The site on this target, an HTH arsR-type domain-containing protein from Streptomyces, is a stretch of helical surface rich in leucine and phenylalanine, with polar and charged groups among them. A binder has to cover the greasy side chains without stranding the polar ones away from water. Here the candidate is a 92-residue helical minibinder. All structures and binding changes below are computed, and none has been measured at the bench.

Target sequence: MSGRADSGTGRVIRPGAAVPGDDLQVFLKALTSGTRQKLFAHFADGEELTVGEVAERAGLGPSTTSEHLAVLRRGGLLQSTRSGKLVRYRADREGIAELLGQLHTYLLAPSAPEPEDIPPAHG

Starting binder: SAEIERLIQELADFARRLERGEPVSAEEFRRLLRRGVEVIEEYEPDPRLVRKFKEVSEVAGSRAVLEKPEARRGLLIFLATMLMMLAAAAQQ

The binder meets the target mainly through its helices 3 and 5. Replacements are always in the binder, and each mutant is built on, and compared with, the best design so far.

## Mutant 1

In E44Q/R73L/L75Y/A80M, loop residue E44 gives up a salt bridge to target R93. On helix 5, L75 lies against target L107 and A80 against target L31, while R73 has no steady partner. The predicted effect is very unfavorable. No reliable pose emerges, so the lost charge pair cannot be separated from possible crowding by tyrosine and methionine.

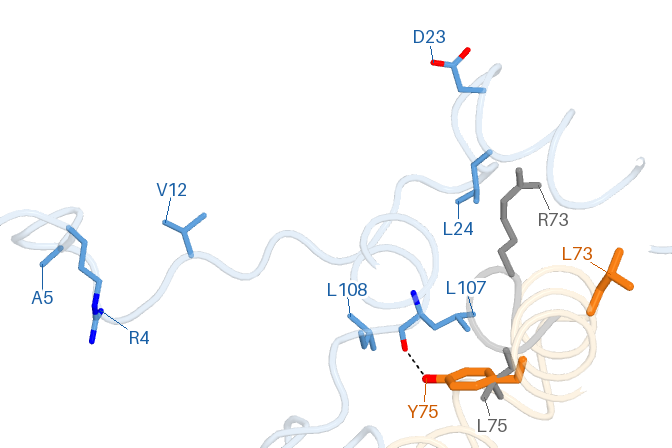
L75Y and R73L near target D23, L24, L107 and L108, with old side chains gray, new ones orange and target residues blue. Here and below, any dashes link polar atoms that lie close in one sampled model; the description keeps to bonds found in a majority of the models.

## Mutant 2

L49Y/V56R/V65L/L75Q alters L49, which rests on target R93, I96 and A97, and V56, which covers target L100 and H104. V65 grazes the target's L107, and L75 sits against it. This variant is expected to leave the binder far less able to bind, and its placement is uncertain. Putting arginine and glutamine against leucines is a plausible cost.

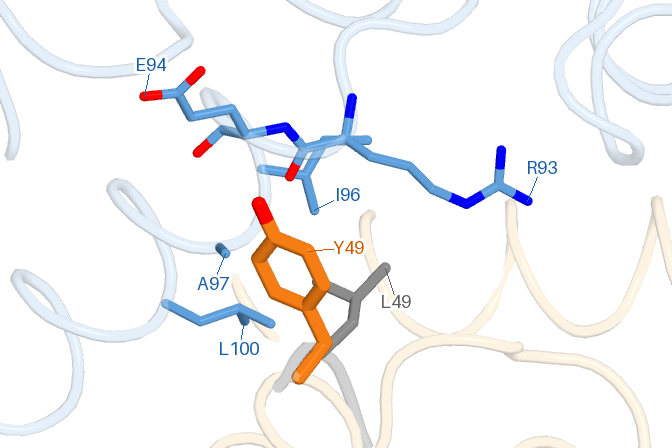
L49Y laid onto the earlier pose, near target R93, I96, A97 and L100.

## Mutant 3

E55Q/E70D/F78N/Q91N changes E55, beside target H104; E70, hydrogen-bonded to target S111 and through backbone to Y106; F78, on target L100; and Q91, on target A41. Predicted affinity declines steeply, again without a dependable pose. Exchanging an aromatic ring for a small amide on a hydrophobic surface makes F78N my main suspect, though nothing isolates it.

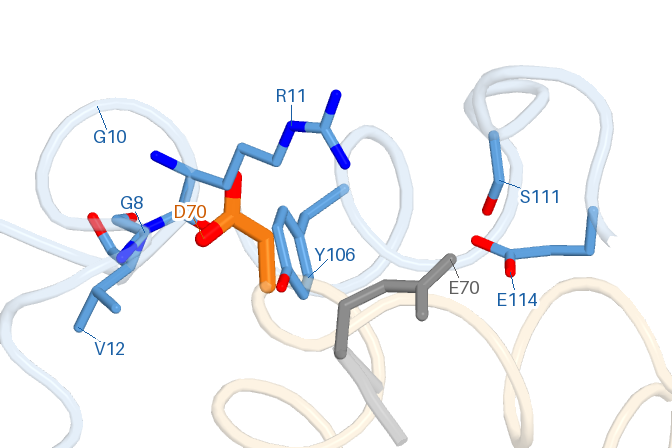
E70D laid onto the earlier pose, near target Y106, S111 and E114.

## Mutant 4

The binder is changed by L49I/I77V/A80M/T81E. L49 contacts target R93, I96 and A97; I77 fits among target L24, F27 and L103; A80 and T81 meet target L31 and F27, respectively. Severe impairment follows in the model, which cannot settle on a pose. A carboxylate against target F27 would be costly to bury, and valine may underfill the space beside it.

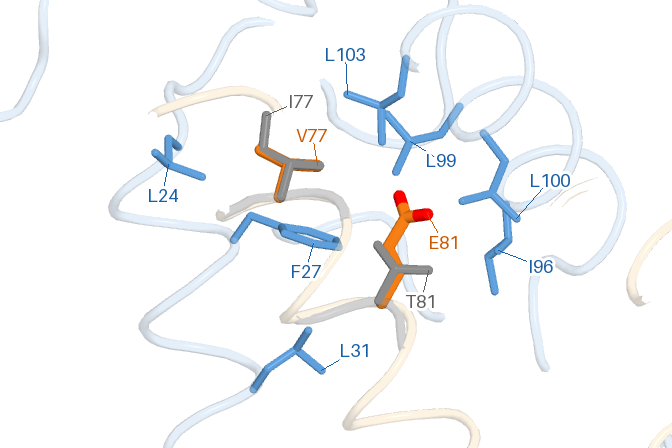
I77V and T81E laid onto the earlier pose, near target L24, F27, L31 and L103.

## Mutant 5

I77F/Q91R enlarges the isoleucine among target L24, F27 and L103, and puts a charge where Q91 meets target A41. The variant is dropped, with much weaker predicted binding. F77 reaches target L28 and L99 but leaves L103, and R91 stays on A41. The ring may shift the helices unhelpfully, since binder R48 also loses target A97.

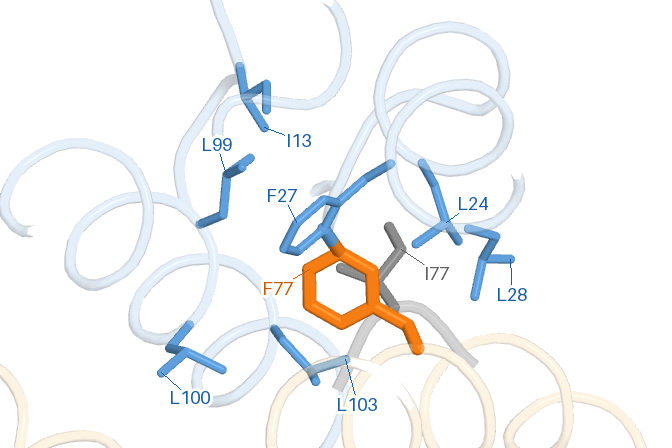
I77F among target L24, F27, L28, L99 and L103.

## Mutant 6

E55L/V59I concerns helix 3, where E55 leans on target H104 and V59 on target H104, L107 and L108. The computed effect is unfavorable. L55 hardly reaches the histidine, and I59 keeps only the leucines. Loosening around target H104 may outweigh the contacts that helix 5 gains with target L28 and Q37.

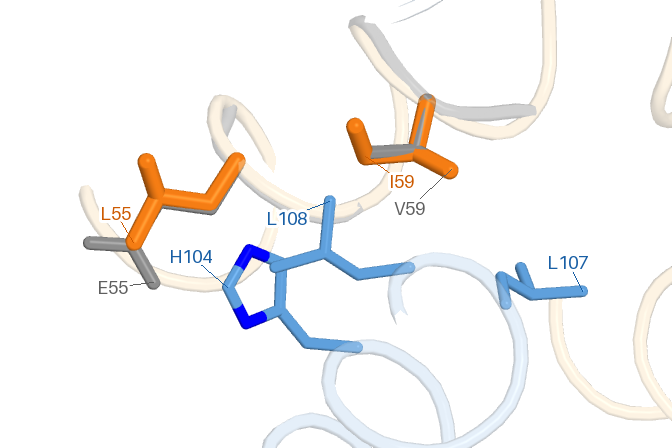
V59I and E55L by target H104, L107 and L108, with the old binder laid onto the new pose.

## Mutant 7

E70Q/A87R works at both ends of helix 5. E70 hydrogen-bonds to target Y106 and S111, and A87 only brushes target A41. The binder is predicted to be better able to bind, and both replacements are carried forward. Q70 keeps the backbone bond to Y106 and now simply rests on S111, while R87 lies along target Q37 and hydrogen-bonds to it. That new bond is an attractive explanation, but the glutamine may contribute too.

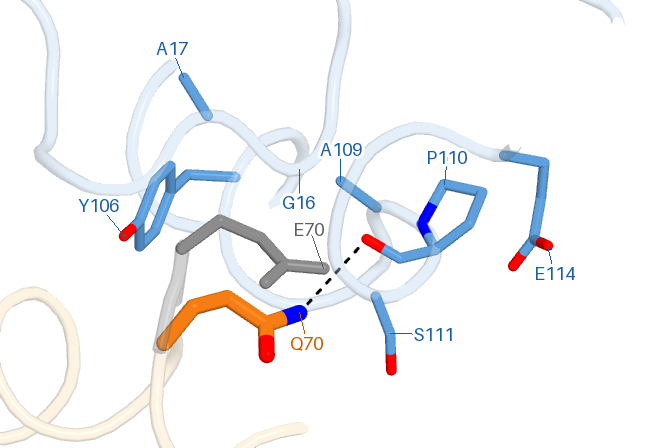
E70Q near target Y106, P110, S111 and E114.

## Mutant 8

T81S/M85F trims the threonine on target F27 and replaces a methionine that scarcely reaches target F40. Modelled affinity improves, and this becomes the best design so far. S81 still meets F27, while F85 settles against target F40 and I96. The ring probably fills hydrophobic space that methionine left open, perhaps helped by the smaller neighbor one turn away.

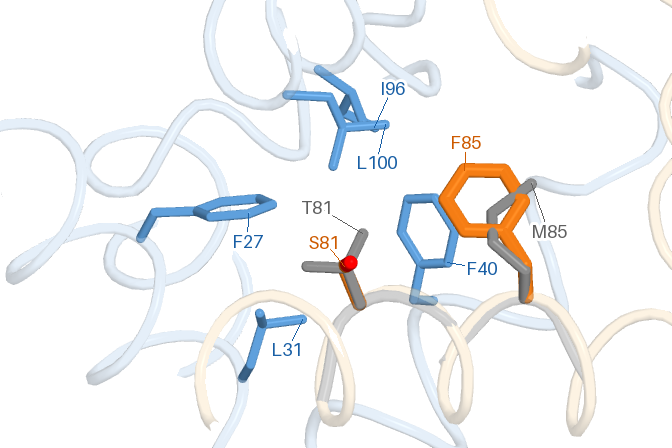
T81S and M85F near target F27, L31, F40, I96 and L100.

## Mutant 9

A12E/Q91A changes A12, on helix 1 away from the interface, and Q91, which now only skims target K38 and A41. No net effect on binding is predicted, and neither is kept. E12 finds no partner and A91 still skims A41, suggesting that the glutamine adds little.

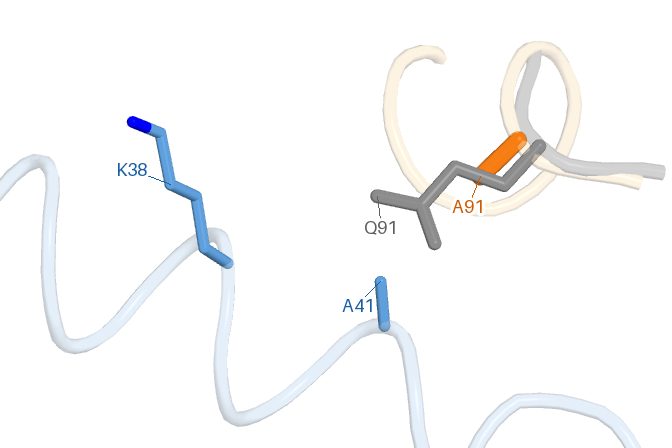
Q91A beside target K38 and A41.

## Mutant 10

D46R/V59I reverses the charge of a loop residue lying against target R93, and enlarges the valine on target H104, L107 and L108. It is discarded, as computed binding is far worse. I59 keeps these partners, but R46 brings a positive charge close to R93, and binder R73 loses a hydrogen bond to target Q25. Repulsion seems likely, although V59I has now appeared in two weaker mutants and may share the blame.

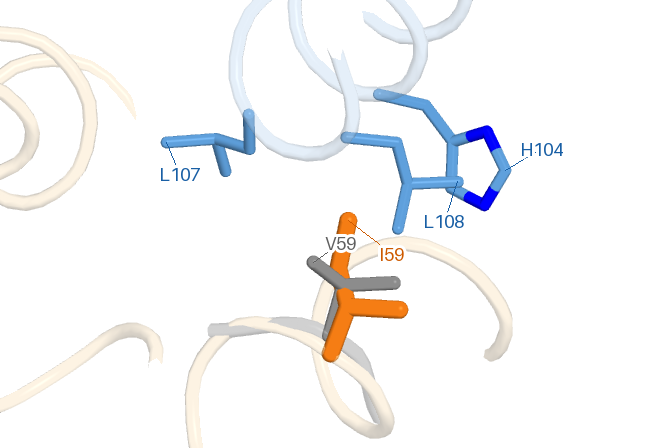
V59I against target H104, L107 and L108.

## Mutant 11

R48E/Q91S replaces R48, which lies on target E94 and A97, and the lightly engaged Q91 near target K38 and A41. The prediction is essentially unchanged, so the best design so far stands. E48 just brushes A97, and S91 just brushes A41. Both positions appear peripheral, with even a charge reversal tolerated at 48.

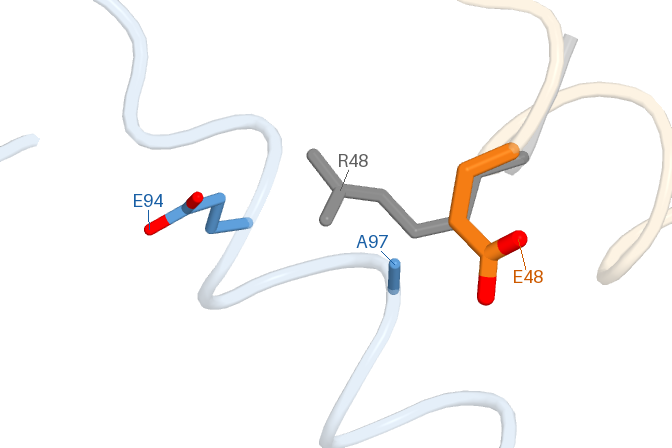
R48E near target E94 and A97.

## Mutant 12

L76R/I77Y alters L76, in glancing contact with target L28, and I77, now surrounded by target P20, L24, F27, L28 and L103. The variant is expected to bind far less well. R76 gains nothing, Y77 loses F27, and binder R73 comes away from target P20 and Q25. As with phenylalanine, an aromatic ring seems a poor fit at 77, though neither was tried alone.

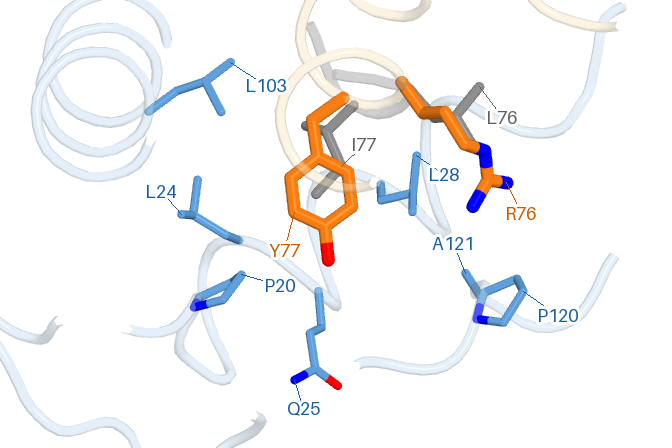
I77Y and L76R near target P20, L24, Q25, L28 and L103.

## Mutant 13

L11I/R48E/K68R/L83I involves two leucines without steady target contacts, R48 on target E94 and A97, and loop residue K68, which grazes target L107, A109 and S111. Predicted affinity rises, and all four are carried forward. I11 and E48 have no steady partners, R68 brushes target S111, and I83 brushes target Q37. These slender contacts do not explain the gain.

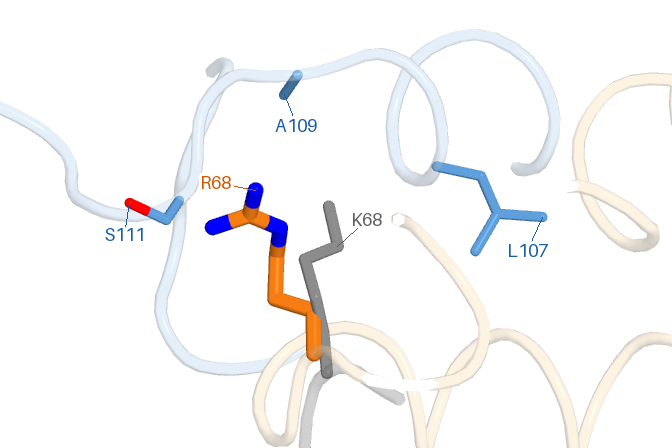
K68R near target L107, A109 and S111.

## Mutant 14

The binder is changed by A60E/Q70N, where A60 lies just within reach of target L107 and Q70 makes the backbone hydrogen bond to target Y106. Strong impairment is predicted. N70 preserves that bond, while E60 presses on L107. A carboxylate against leucine is the likelier problem, but the shorter side chain at 70 cannot be cleared.

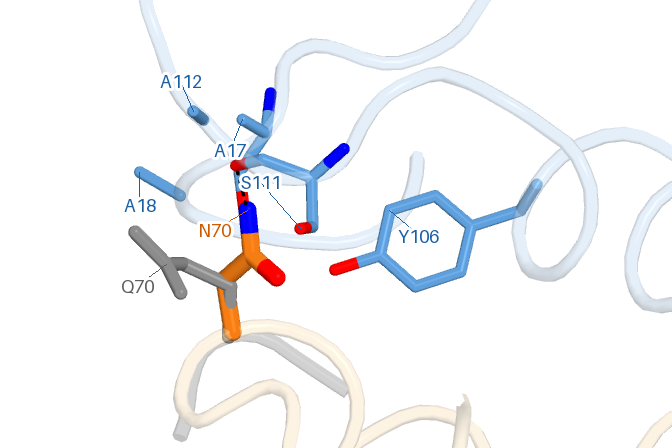
Q70N near target A17, A18, Y106 and S111.

## Mutant 15

E44V/F78L removes the salt bridge to target R93 and the ring that covers target L100 and L103. This variant is dropped for much poorer modelled binding. V44 has no steady contact, and L78 leaves L100 and hardly reaches L103. A charge pair and hydrophobic packing go together, and either loss could account for the result.

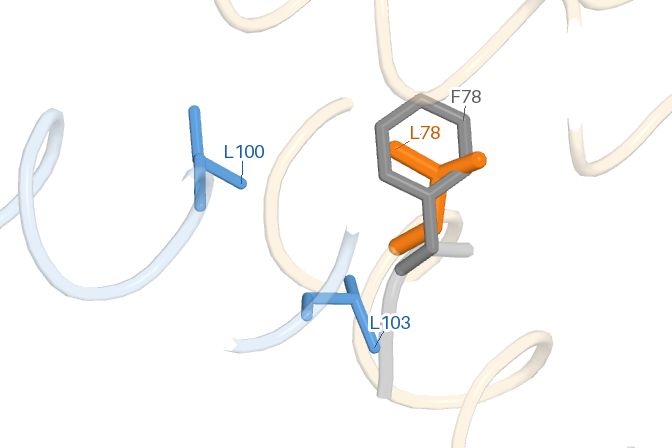
F78L beside target L100 and L103.

## Mutant 16

E44H/R87N replaces the glutamate paired with target R93 and the arginine bonded to target Q37. The computed effect is strongly unfavorable. N87 keeps a hydrogen bond to Q37 but no longer lies along it. H44 only grazes target A44 and R93, and binder P45 and L49 lose R93 as well, which suggests that the salt bridge holds this whole corner in place.

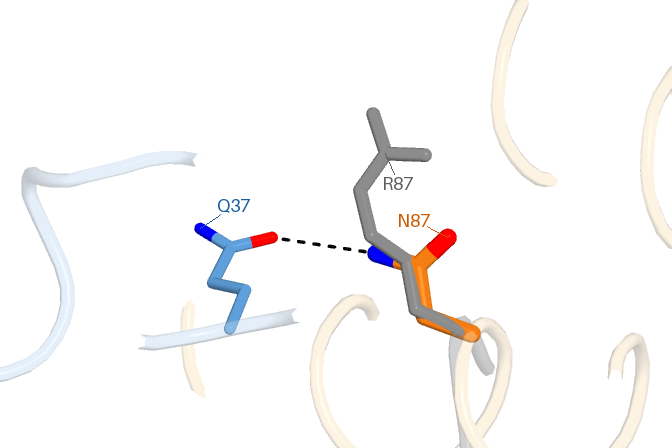
R87N beside target Q37.

## Mutant 17

R68K/A88K restores lysine where R68 brushes target S111, and lengthens the alanine on target A41. The binder is predicted to be less able to bind. K68 hydrogen-bonds to the backbone of target L107 and A109, and K88 spreads over target F40, A41 and A44. However, K88 also brings its charge near target R93, which binder P45 no longer touches, so repulsion may cancel the added contacts.

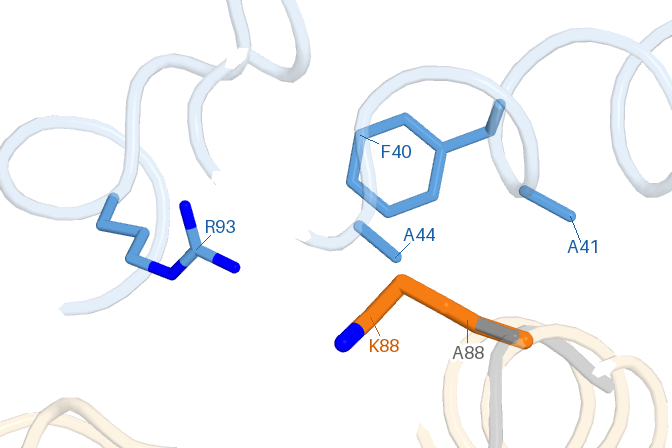
A88K near target F40, A41, A44 and R93.

## What the target wants

The best design overall is mutant 13, which carries L11I/R48E/K68R/E70Q/T81S/L83I/M85F/A87R. Its interface is confidently modelled, and its predicted binding is far better than that of the starting binder.

Final binder: SAEIERLIQEIADFARRLERGEPVSAEEFRRLLRRGVEVIEEYEPDPELVRKFKEVSEVAGSRAVLERPQARRGLLIFLASMIMFLRAAAQQ

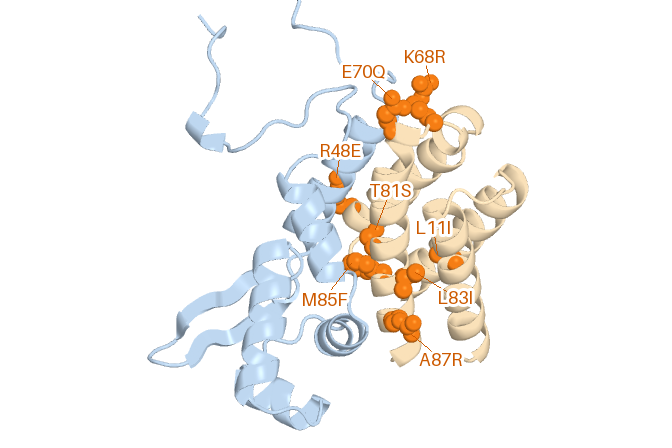
The whole final complex, with the target pale blue, the binder pale orange and side chains that differ from the start as orange spheres.

Since replacements always came in groups, preferences at single positions are inferences. The predictions favor a closely fitted hydrophobic face. On binder helix 3, L49, F53, V56 and V59 cover the target helix running from I96 to L108. On helix 5, L75 meets target L107, isoleucine suits position 77, and phenylalanines at 78 and 85 cover target L100/L103 and F40/I96. Small residues at 80 and 81 lie against target L31 and F27, with binder M84 alongside.

At the edges, the predictions favor acidic binder residues at 44 and 46 beside target R93, a long arginine at 87 along target Q37, and glutamine at 70 with the backbone bond to target Y106. Binder positions 48 and 91 appear more forgiving. The things to avoid are positive charge near target R93, charged or polar groups in place of hydrophobic packing, aromatic rings at 77 and a smaller side chain at 78.